Minibinder design against a Microbacteriaceae pyridoxamine 5'-phosphate oxidase family protein

Target sequence: MATSPITRLTDDQCWALLERERFGRLATNALGVMDITPINYLAWDRTILLRTAPGSKLLELTVNPDVAFEIDGREPGFAWSVVLKGKARMITSPVEIAEAERAGLRNQLNTEKPIWVRIEPTQVSGRHFVLTEQPTTPPPPPPSAAYADAPGPRTYTI

Starting binder sequence: DDENVEEIRSLLKYFSKEELTIIAYYRAKNQGFSYDEQVSIYNELASLSDEDDFVEALAKIWDKI

In silico complex, binder last:
Amino acid sequence: MATSPITRLTDDQCWALLERERFGRLATNALGVMDITPINYLAWDRTILLRTAPGSKLLELTVNPDVAFEIDGREPGFAWSVVLKGKARMITSPVEIAEAERAGLRNQLNTEKPIWVRIEPTQVSGRHFVLTEQPTTPPPPPPSAAYADAPGPRTYTI
Amino acid sequence: DDENVEEIRSLLKYFSKEELTIIAYYRAKNQGFSYDEQVSIYNELASLSDEDDFVEALAKIWDKI
Repeated sequence: MATSPITRLTDDQCWALLERERFGRLATNALGVMDITPINYLAWDRTILLRTAPGSKLLELTVNPDVAFEIDGREPGFAWSVVLKGKARMITSPVEIAEAERAGLRNQLNTEKPIWVRIEPTQVSGRHFVLTEQPTTPPPPPPSAAYADAPGPRTYTI
Repeated sequence: DDENVEEIRSLLKYFSKEELTIIAYYRAKNQGFSYDEQVSIYNELASLSDEDDFVEALAKIWDKI
């Protein structure tokens, strides 16, 4: 019997991936607006540390601290993803901020001081996807006259 | 608690008391509080003119909203 090409990661495997990566996607839902923001981060003590600026993102996180965070990647022969749900909270401890800066969560050079946010996880889940290279059949060559006169992409799917 | 008090004092650097009162109203709504509870939270916070009283009152409910 064939095994599933998709399996679940353990919590330890999820956190190993979160600790290895530095870039993900933050999902927010505040004031009727869903948003996805690509963002640099650091996994720290089984939490997610990120930075934002004063303005609309701070408002969104303050109005609704329930967030989702996602990372994924592709390796030879497999892909993986981790989705984390949690509550966002502003960090006020100078010691925690200094440690995050030393660990490599870089502050972008600008005239504004960053606001540090921690996501305290409520749920973490991961998936592992077996990737099988499928045989590729080259697409048939286009008819010469049609392609000479019709620029743009063509897609031939079932 | 003391962590919530510190967070709210930091938020006051970016939002007025009036803005945080509105934020608290919407946080309660997002958590499924009844309309009467949402209005009660708003009215209590809006009635507090002293900043220390405001911070203390908001900190007591912050984890619930």

The site on this oxidase family protein combines helix residues L58, L59, T62 and V63, strand residues M90 and I115, and loop residues L31, P54, N64, P65, T92 and S93. All structures and binding effects described here are predicted by computation, and none comes from a laboratory measurement.

The binder is a helical protein of 65 residues. In its first helix, E3 and E7 form salt bridges with target R89, L11 rests on target T62 and M90, and Y14 lies against target P54, L58, M90 and I115. F15 in the following loop and I23 and R27 in the second helix meet the target's helix, while Y26 covers target L31 and Q31 hydrogen-bonds to target D66. W62 reaches target T62 from the fourth helix. Each variant is compared with the template, the best design up to that point, which is initially the starting binder.

The replacement E6R, in the first helix, is computed to be neutral. Glutamate and arginine both only graze target T92. Reversing the charge probably matters little because neither side chain forms a substantial contact here. The template keeps E6.

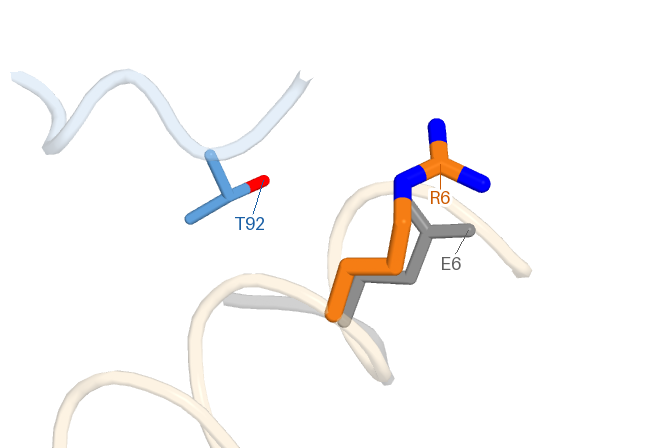
E6R beside target T92, with the old side chain in gray, the new one in orange and target residues in blue, as in every close-up. Only one of the repeated predictions is pictured each time, with dashes for its possible hydrogen bonds; some don't hold up in repeat predictions, and the text doesn't count them.

N30I, in the second helix, also makes no appreciable computed difference. Asparagine only brushes target V63 and N64, whereas isoleucine packs against both. A branched hydrocarbon is a reasonable partner for valine, but the closer contact brings no net gain and is not adopted.

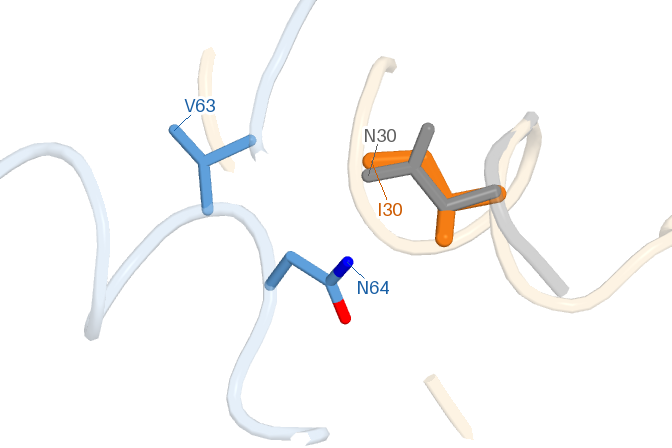
N30I with target V63 and N64.

For L11F, the computed effect is unfavorable. Phenylalanine touches the same target residues as leucine, T62 and M90, so the contacts alone do not explain the loss. The larger, rigid ring may fit less comfortably between the two proteins. L11 stays.

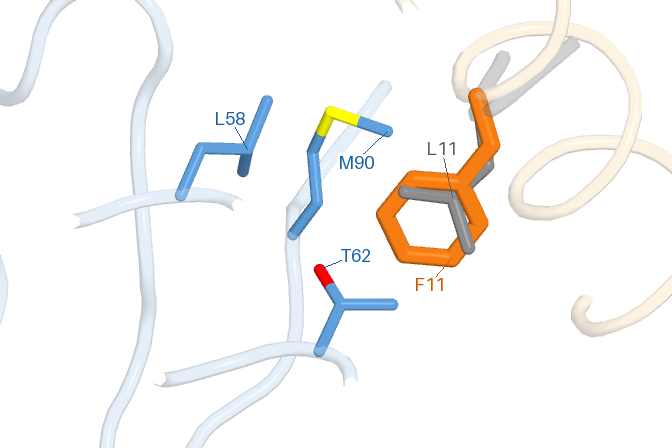
L11F with target L58, T62 and M90.

A variant combining E6R, Y26L, R27E and D63E is computed to be strongly unfavorable, and it has no reliably predicted binding mode. In the template, Y26 covers target L31, and R27 hydrogen-bonds to the backbone of target T62 while lying against V63 and P65. Binder D63 makes no lasting contact. Glutamate cannot donate a hydrogen bond as arginine does, which makes R27E a plausible cause, although the smaller side chain at position 26 could contribute. None of these replacements is kept.

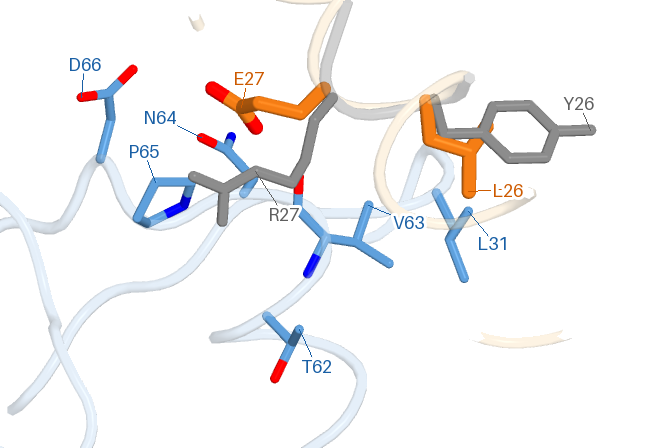
R27E and Y26L, with the variant laid onto the template's pose, near target L31, T62, V63, N64, P65 and D66.

Y26F is computed to be neutral. Phenylalanine packs on target L31 as tyrosine does, suggesting that the ring supplies the contact and the hydroxyl adds little. The template retains tyrosine.

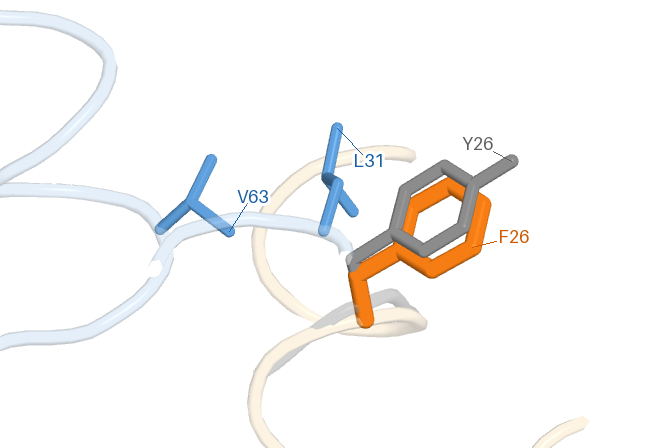
Y26F with target L31 and V63.

Together, N4S, L11F, R27F and N30M have a strongly unfavorable computed effect, leaving the binder's placement uncertain. Binder N4 has no persistent contact in the template, and N30 lies at the fringe of target V63 and N64. The variant includes L11F, already unfavorable alone, and removes the arginine that bonds to the backbone of target T62. Either could contribute, but their shares cannot be separated. The template is unchanged.

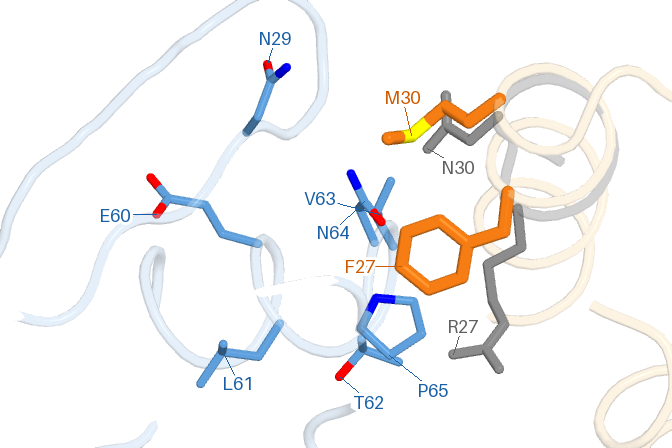
R27F and N30M, superimposed on the template's pose, with target N29, E60, L61, T62, V63, N64 and P65.

With E3V, near the start of the first helix, the computed result is essentially unchanged. Valine gives up the salt bridge to target R89 and makes only glancing contact with it, while binder S10 now packs against target T92. The ion pair may be worth little, as is common for exposed charges, or the new contact may offset its loss. E3 remains.

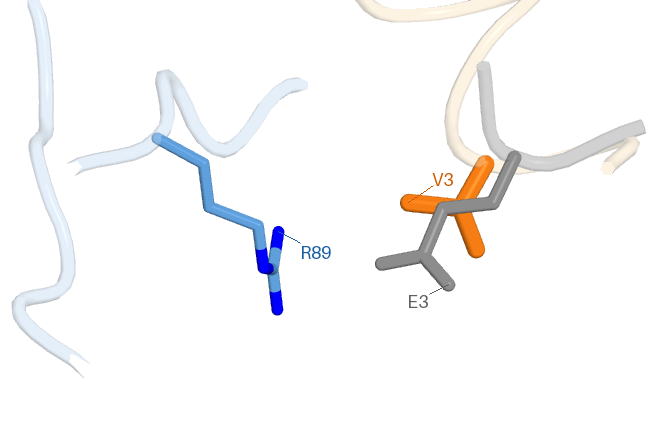
E3V beside target R89.

The combination of L11M, I23V, N30D and D63E is computed to be highly unfavorable, with no dependable model of the complex. In the template, L11 packs on target T62 and M90, and I23 on target L59, T62 and V63. Methionine is more flexible than leucine and valine is shorter than isoleucine, so both nonpolar contacts might loosen. N30D also puts a charge near target V63. No single replacement can be blamed, and the set is dropped.

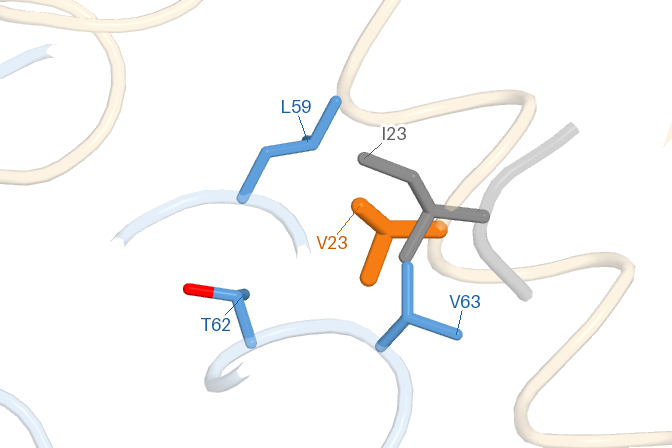
I23V with target L59, T62 and V63.

E7L, S10M, N30I and D63P, made together, are computed to be neutral. L7 trades the salt bridge with target R89 for packing on target M90 and T92, and M10 settles against the same pair, which serine scarcely reaches. I30 meets target L31, V63 and N64, and binder E6 gains contact with target T92. Binder P63 has no steady contact, like the aspartate it replaces. Proline can disrupt a helix, so a cost in the fourth helix might be masking gains elsewhere. The variant is not carried forward.

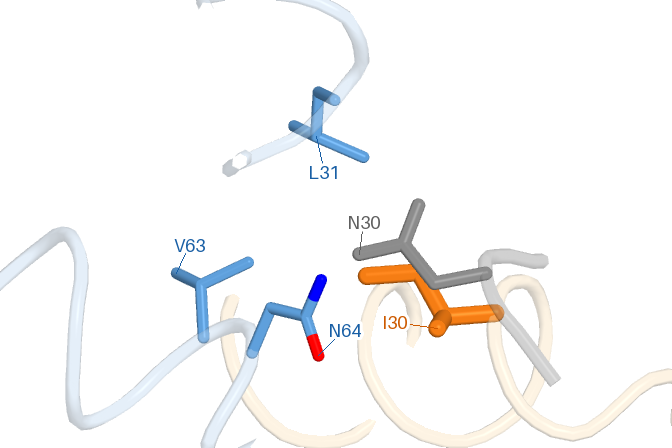
N30I with target L31, V63 and N64.

On its own, W62L is computed to be strongly unfavorable. Binder W62 packs on target T62, and with leucine in its place the binder no longer has a well-defined predicted position. The large indole may both fill space at the interface and support the binder's own helices, jobs for which leucine could be too small. W62 is retained.

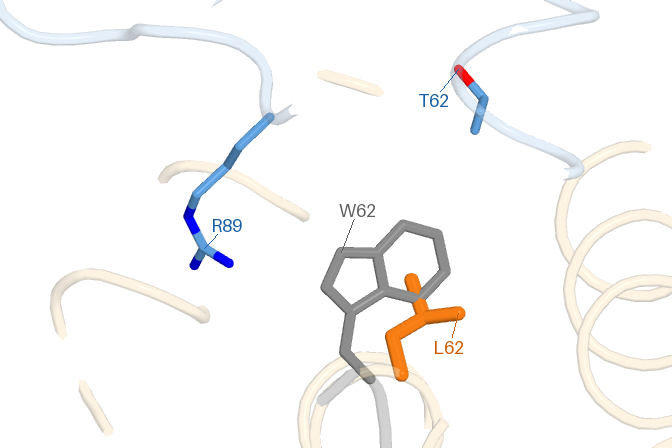
W62L, laid onto the template's pose, with target T62 and R89.

I22K, in the second helix, is computed to be favorable. Neither isoleucine nor lysine makes sustained contact with the target, so direct contacts do not account for the gain. Lysine might suit the binder's surface better, or its positive charge might help an otherwise acidic binder. This variant becomes the template.

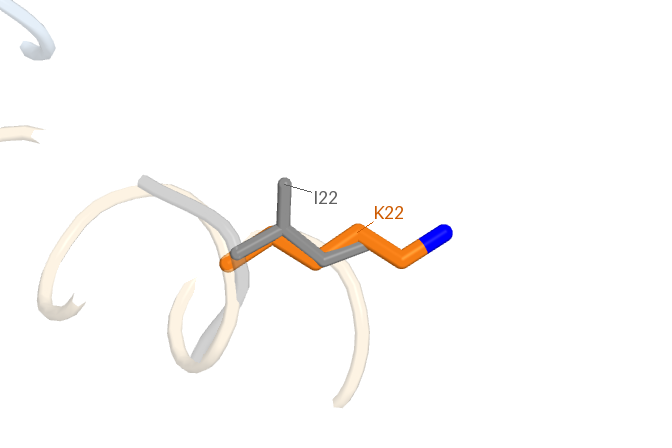
I22K, with no target residue close enough to be drawn.

For N4I, E6S, E7D and I23A together, the computed outcome is strongly unfavorable. In the current template, N4 hydrogen-bonds to target R89, and E7 forms a salt bridge with it while packing on R89 and M90. I4 loses that hydrogen bond, and the shorter D7 turns to target T92, bonding to it and packing against it. Binder S10 also gains contact with target T92, which S6 only skims, as E6 does. A23 keeps target V63 but loses L59 and T62. Reduced coverage of the target helix is a plausible cause, though the changes around target R89 may also count. The template stays as it is.

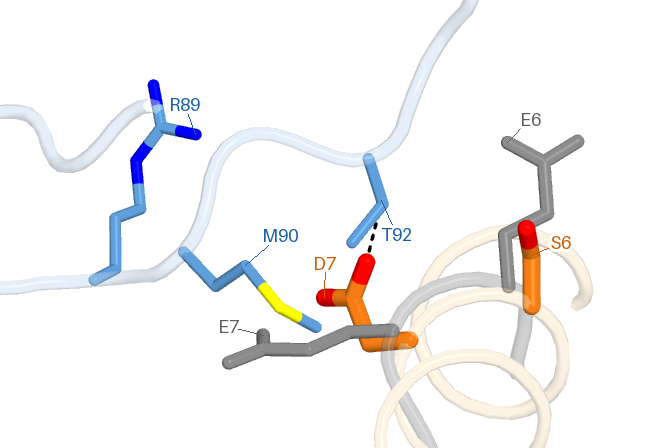
E7D and E6S with target R89, M90 and T92.

As a single replacement, E7L is computed to be favorable. Leucine keeps the packing on target M90 and gives up all contact with target R89, including the salt bridge. Binder R27 also loses its contact with target P65. The gain despite these losses suggests that a nonpolar, helix-friendly residue suits the spot beside methionine better than a carboxylate does. The earlier neutral combination containing E7L shows that the benefit need not appear in every context. L7 joins K22 in the template.

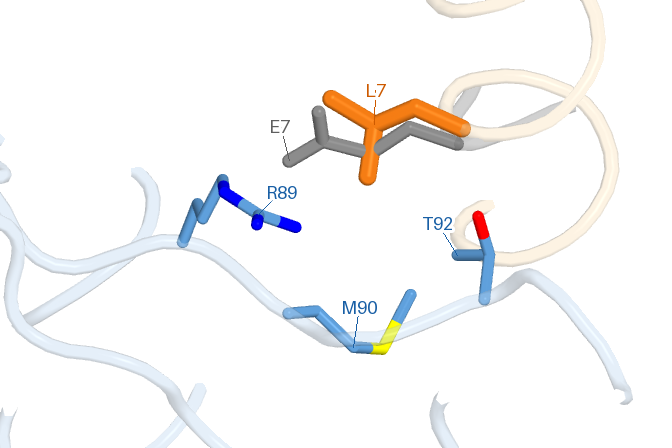
E7L with target R89, M90 and T92.

N30I on this template is computed to be neutral. Here asparagine hydrogen-bonds to the backbone of target V63, and isoleucine exchanges that bond for packing on target V63 and N64. The two kinds of contact appear to be of similar value, and the template keeps N30.

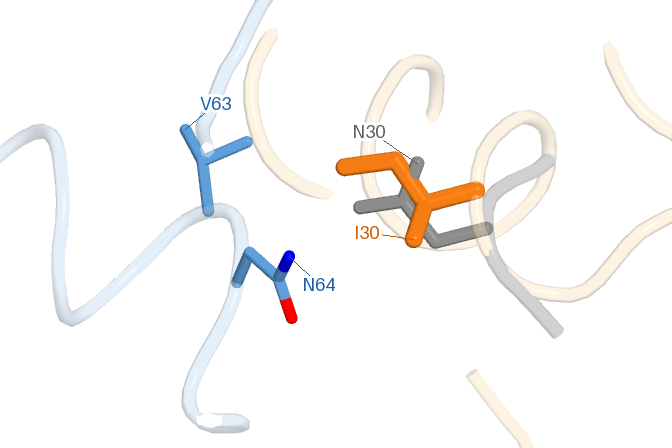
N30I beside target V63 and N64.

The variant carrying E6R, S10F, T21S and N30I is computed to be favorable. R6 extends the contact at position 6 from target T92 to S93 as well. F10 lies against target M90, T92 and I115, where serine only skirts the first two. I30 again swaps a backbone hydrogen bond for packing on target V63 and N64, and position 21 stays out of contact. Binder L7 and L11 both lose target M90, so the new ring appears to take over that surface. Since E6R and N30I are each neutral alone on earlier templates, S10F is an attractive explanation, but no variant isolates it. All four replacements enter the template.

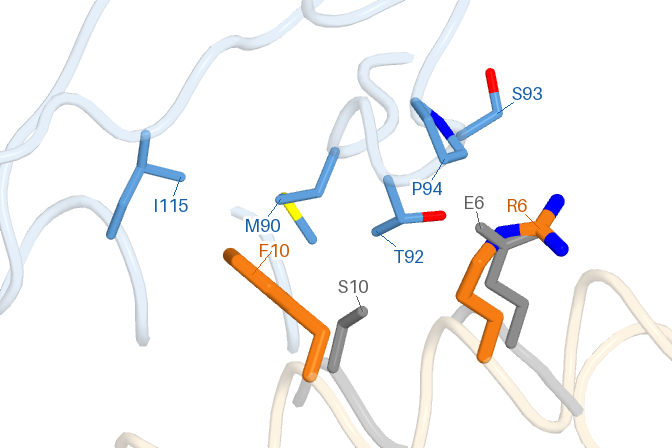
E6R and S10F with target M90, T92, S93, P94 and I115.

W62Y leaves the computed outcome about level. Tyrosine makes only light contact with target T62, where tryptophan packs against it. Set beside the large loss with leucine, this suggests that aromatic bulk matters more than the closeness of that contact, perhaps because it supports the binder's fold. The template keeps W62.

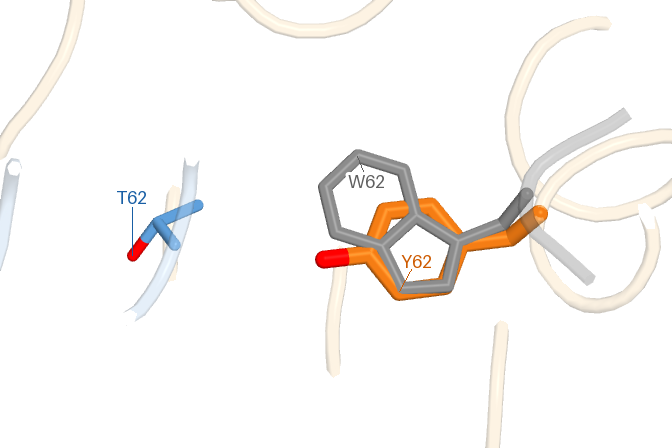
W62Y beside target T62.

The computed effect of Y26H is neutral. Histidine packs on target L31, as tyrosine and phenylalanine do, so a smaller and more polar ring seems sufficient here. Y26 stays in the template.

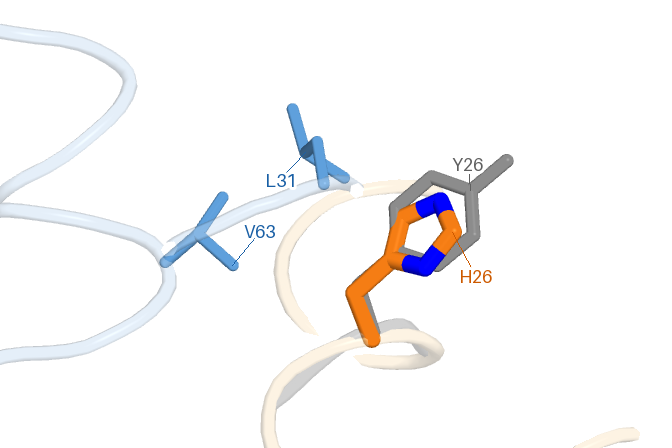
Y26H with target L31 and V63.

Combining L11Q, Y14S, I23L and Y26H is computed to be strongly unfavorable, and the binder cannot be placed with confidence. L11Q puts a polar amide where leucine meets target T62, and Y14S removes the ring that covers target P54, L58 and I115. I23L changes the branching of the side chain facing target L59, T62 and V63. Y26H, at target L31, is tolerated alone, which points toward the other replacements without distinguishing among them. The variant is discarded.

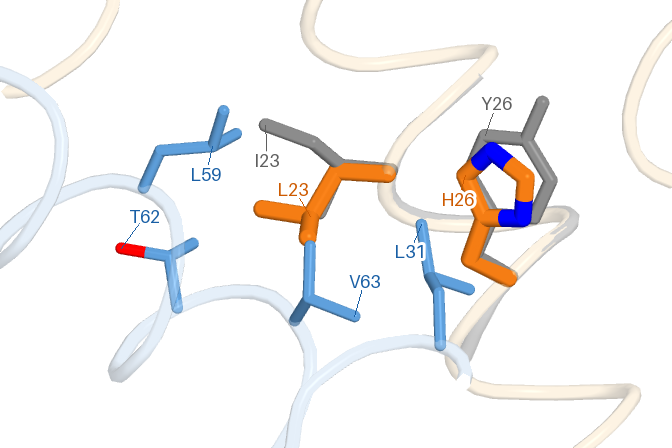
I23L and Y26H, superimposed on the template's pose, with target L31, L59, T62 and V63.

The best design overall carries E6R, E7L, S10F, T21S, I22K and N30I. It is computed to be far more favorable than the starting binder, and its interface is predicted with confidence.

Final binder sequence: DDENVRLIRFLLKYFSKEELSKIAYYRAKIQGFSYDEQVSIYNELASLSDEDDFVEALAKIWDKI

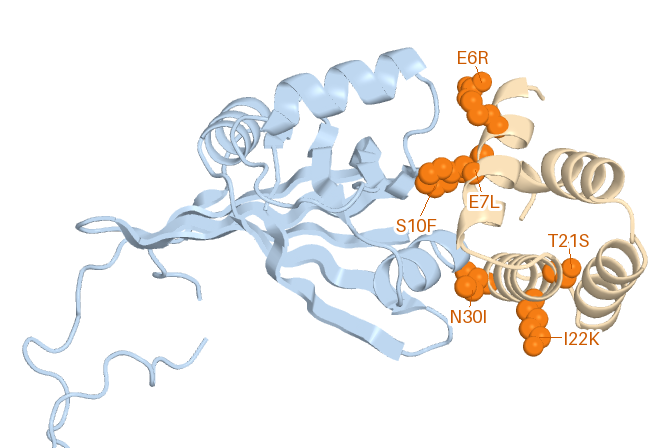
The final complex, with the target in pale blue, the binder in pale orange and the side chains that differ from the start as orange spheres.

The predictions favor a largely nonpolar binder face that spans the target's helix and the neighboring strands. Aromatic F10 and Y14 together cover target M90, T92, I115, P54 and L58, while L11, F15 and I23 cover the helix from target L58 to V63. R27 adds a hydrogen bond to the backbone of target T62. The case for keeping Y14, I23 and R27 rests on their contacts and on combined variants, and F15 is untested. Single replacements support leucine over phenylalanine at position 11, a large aromatic at 62, leucine over glutamate at 7, and lysine over isoleucine at 22, away from the interface.

There is more freedom at position 26, where tyrosine, phenylalanine and histidine all serve against target L31, and at the edge positions 6 and 30. Neither starting salt bridge to target R89 appears essential on its own. The predictions argue against leucine at 62, phenylalanine at 11, and combinations that remove R27 or that shrink or reshape the nonpolar side chains facing the target's helix.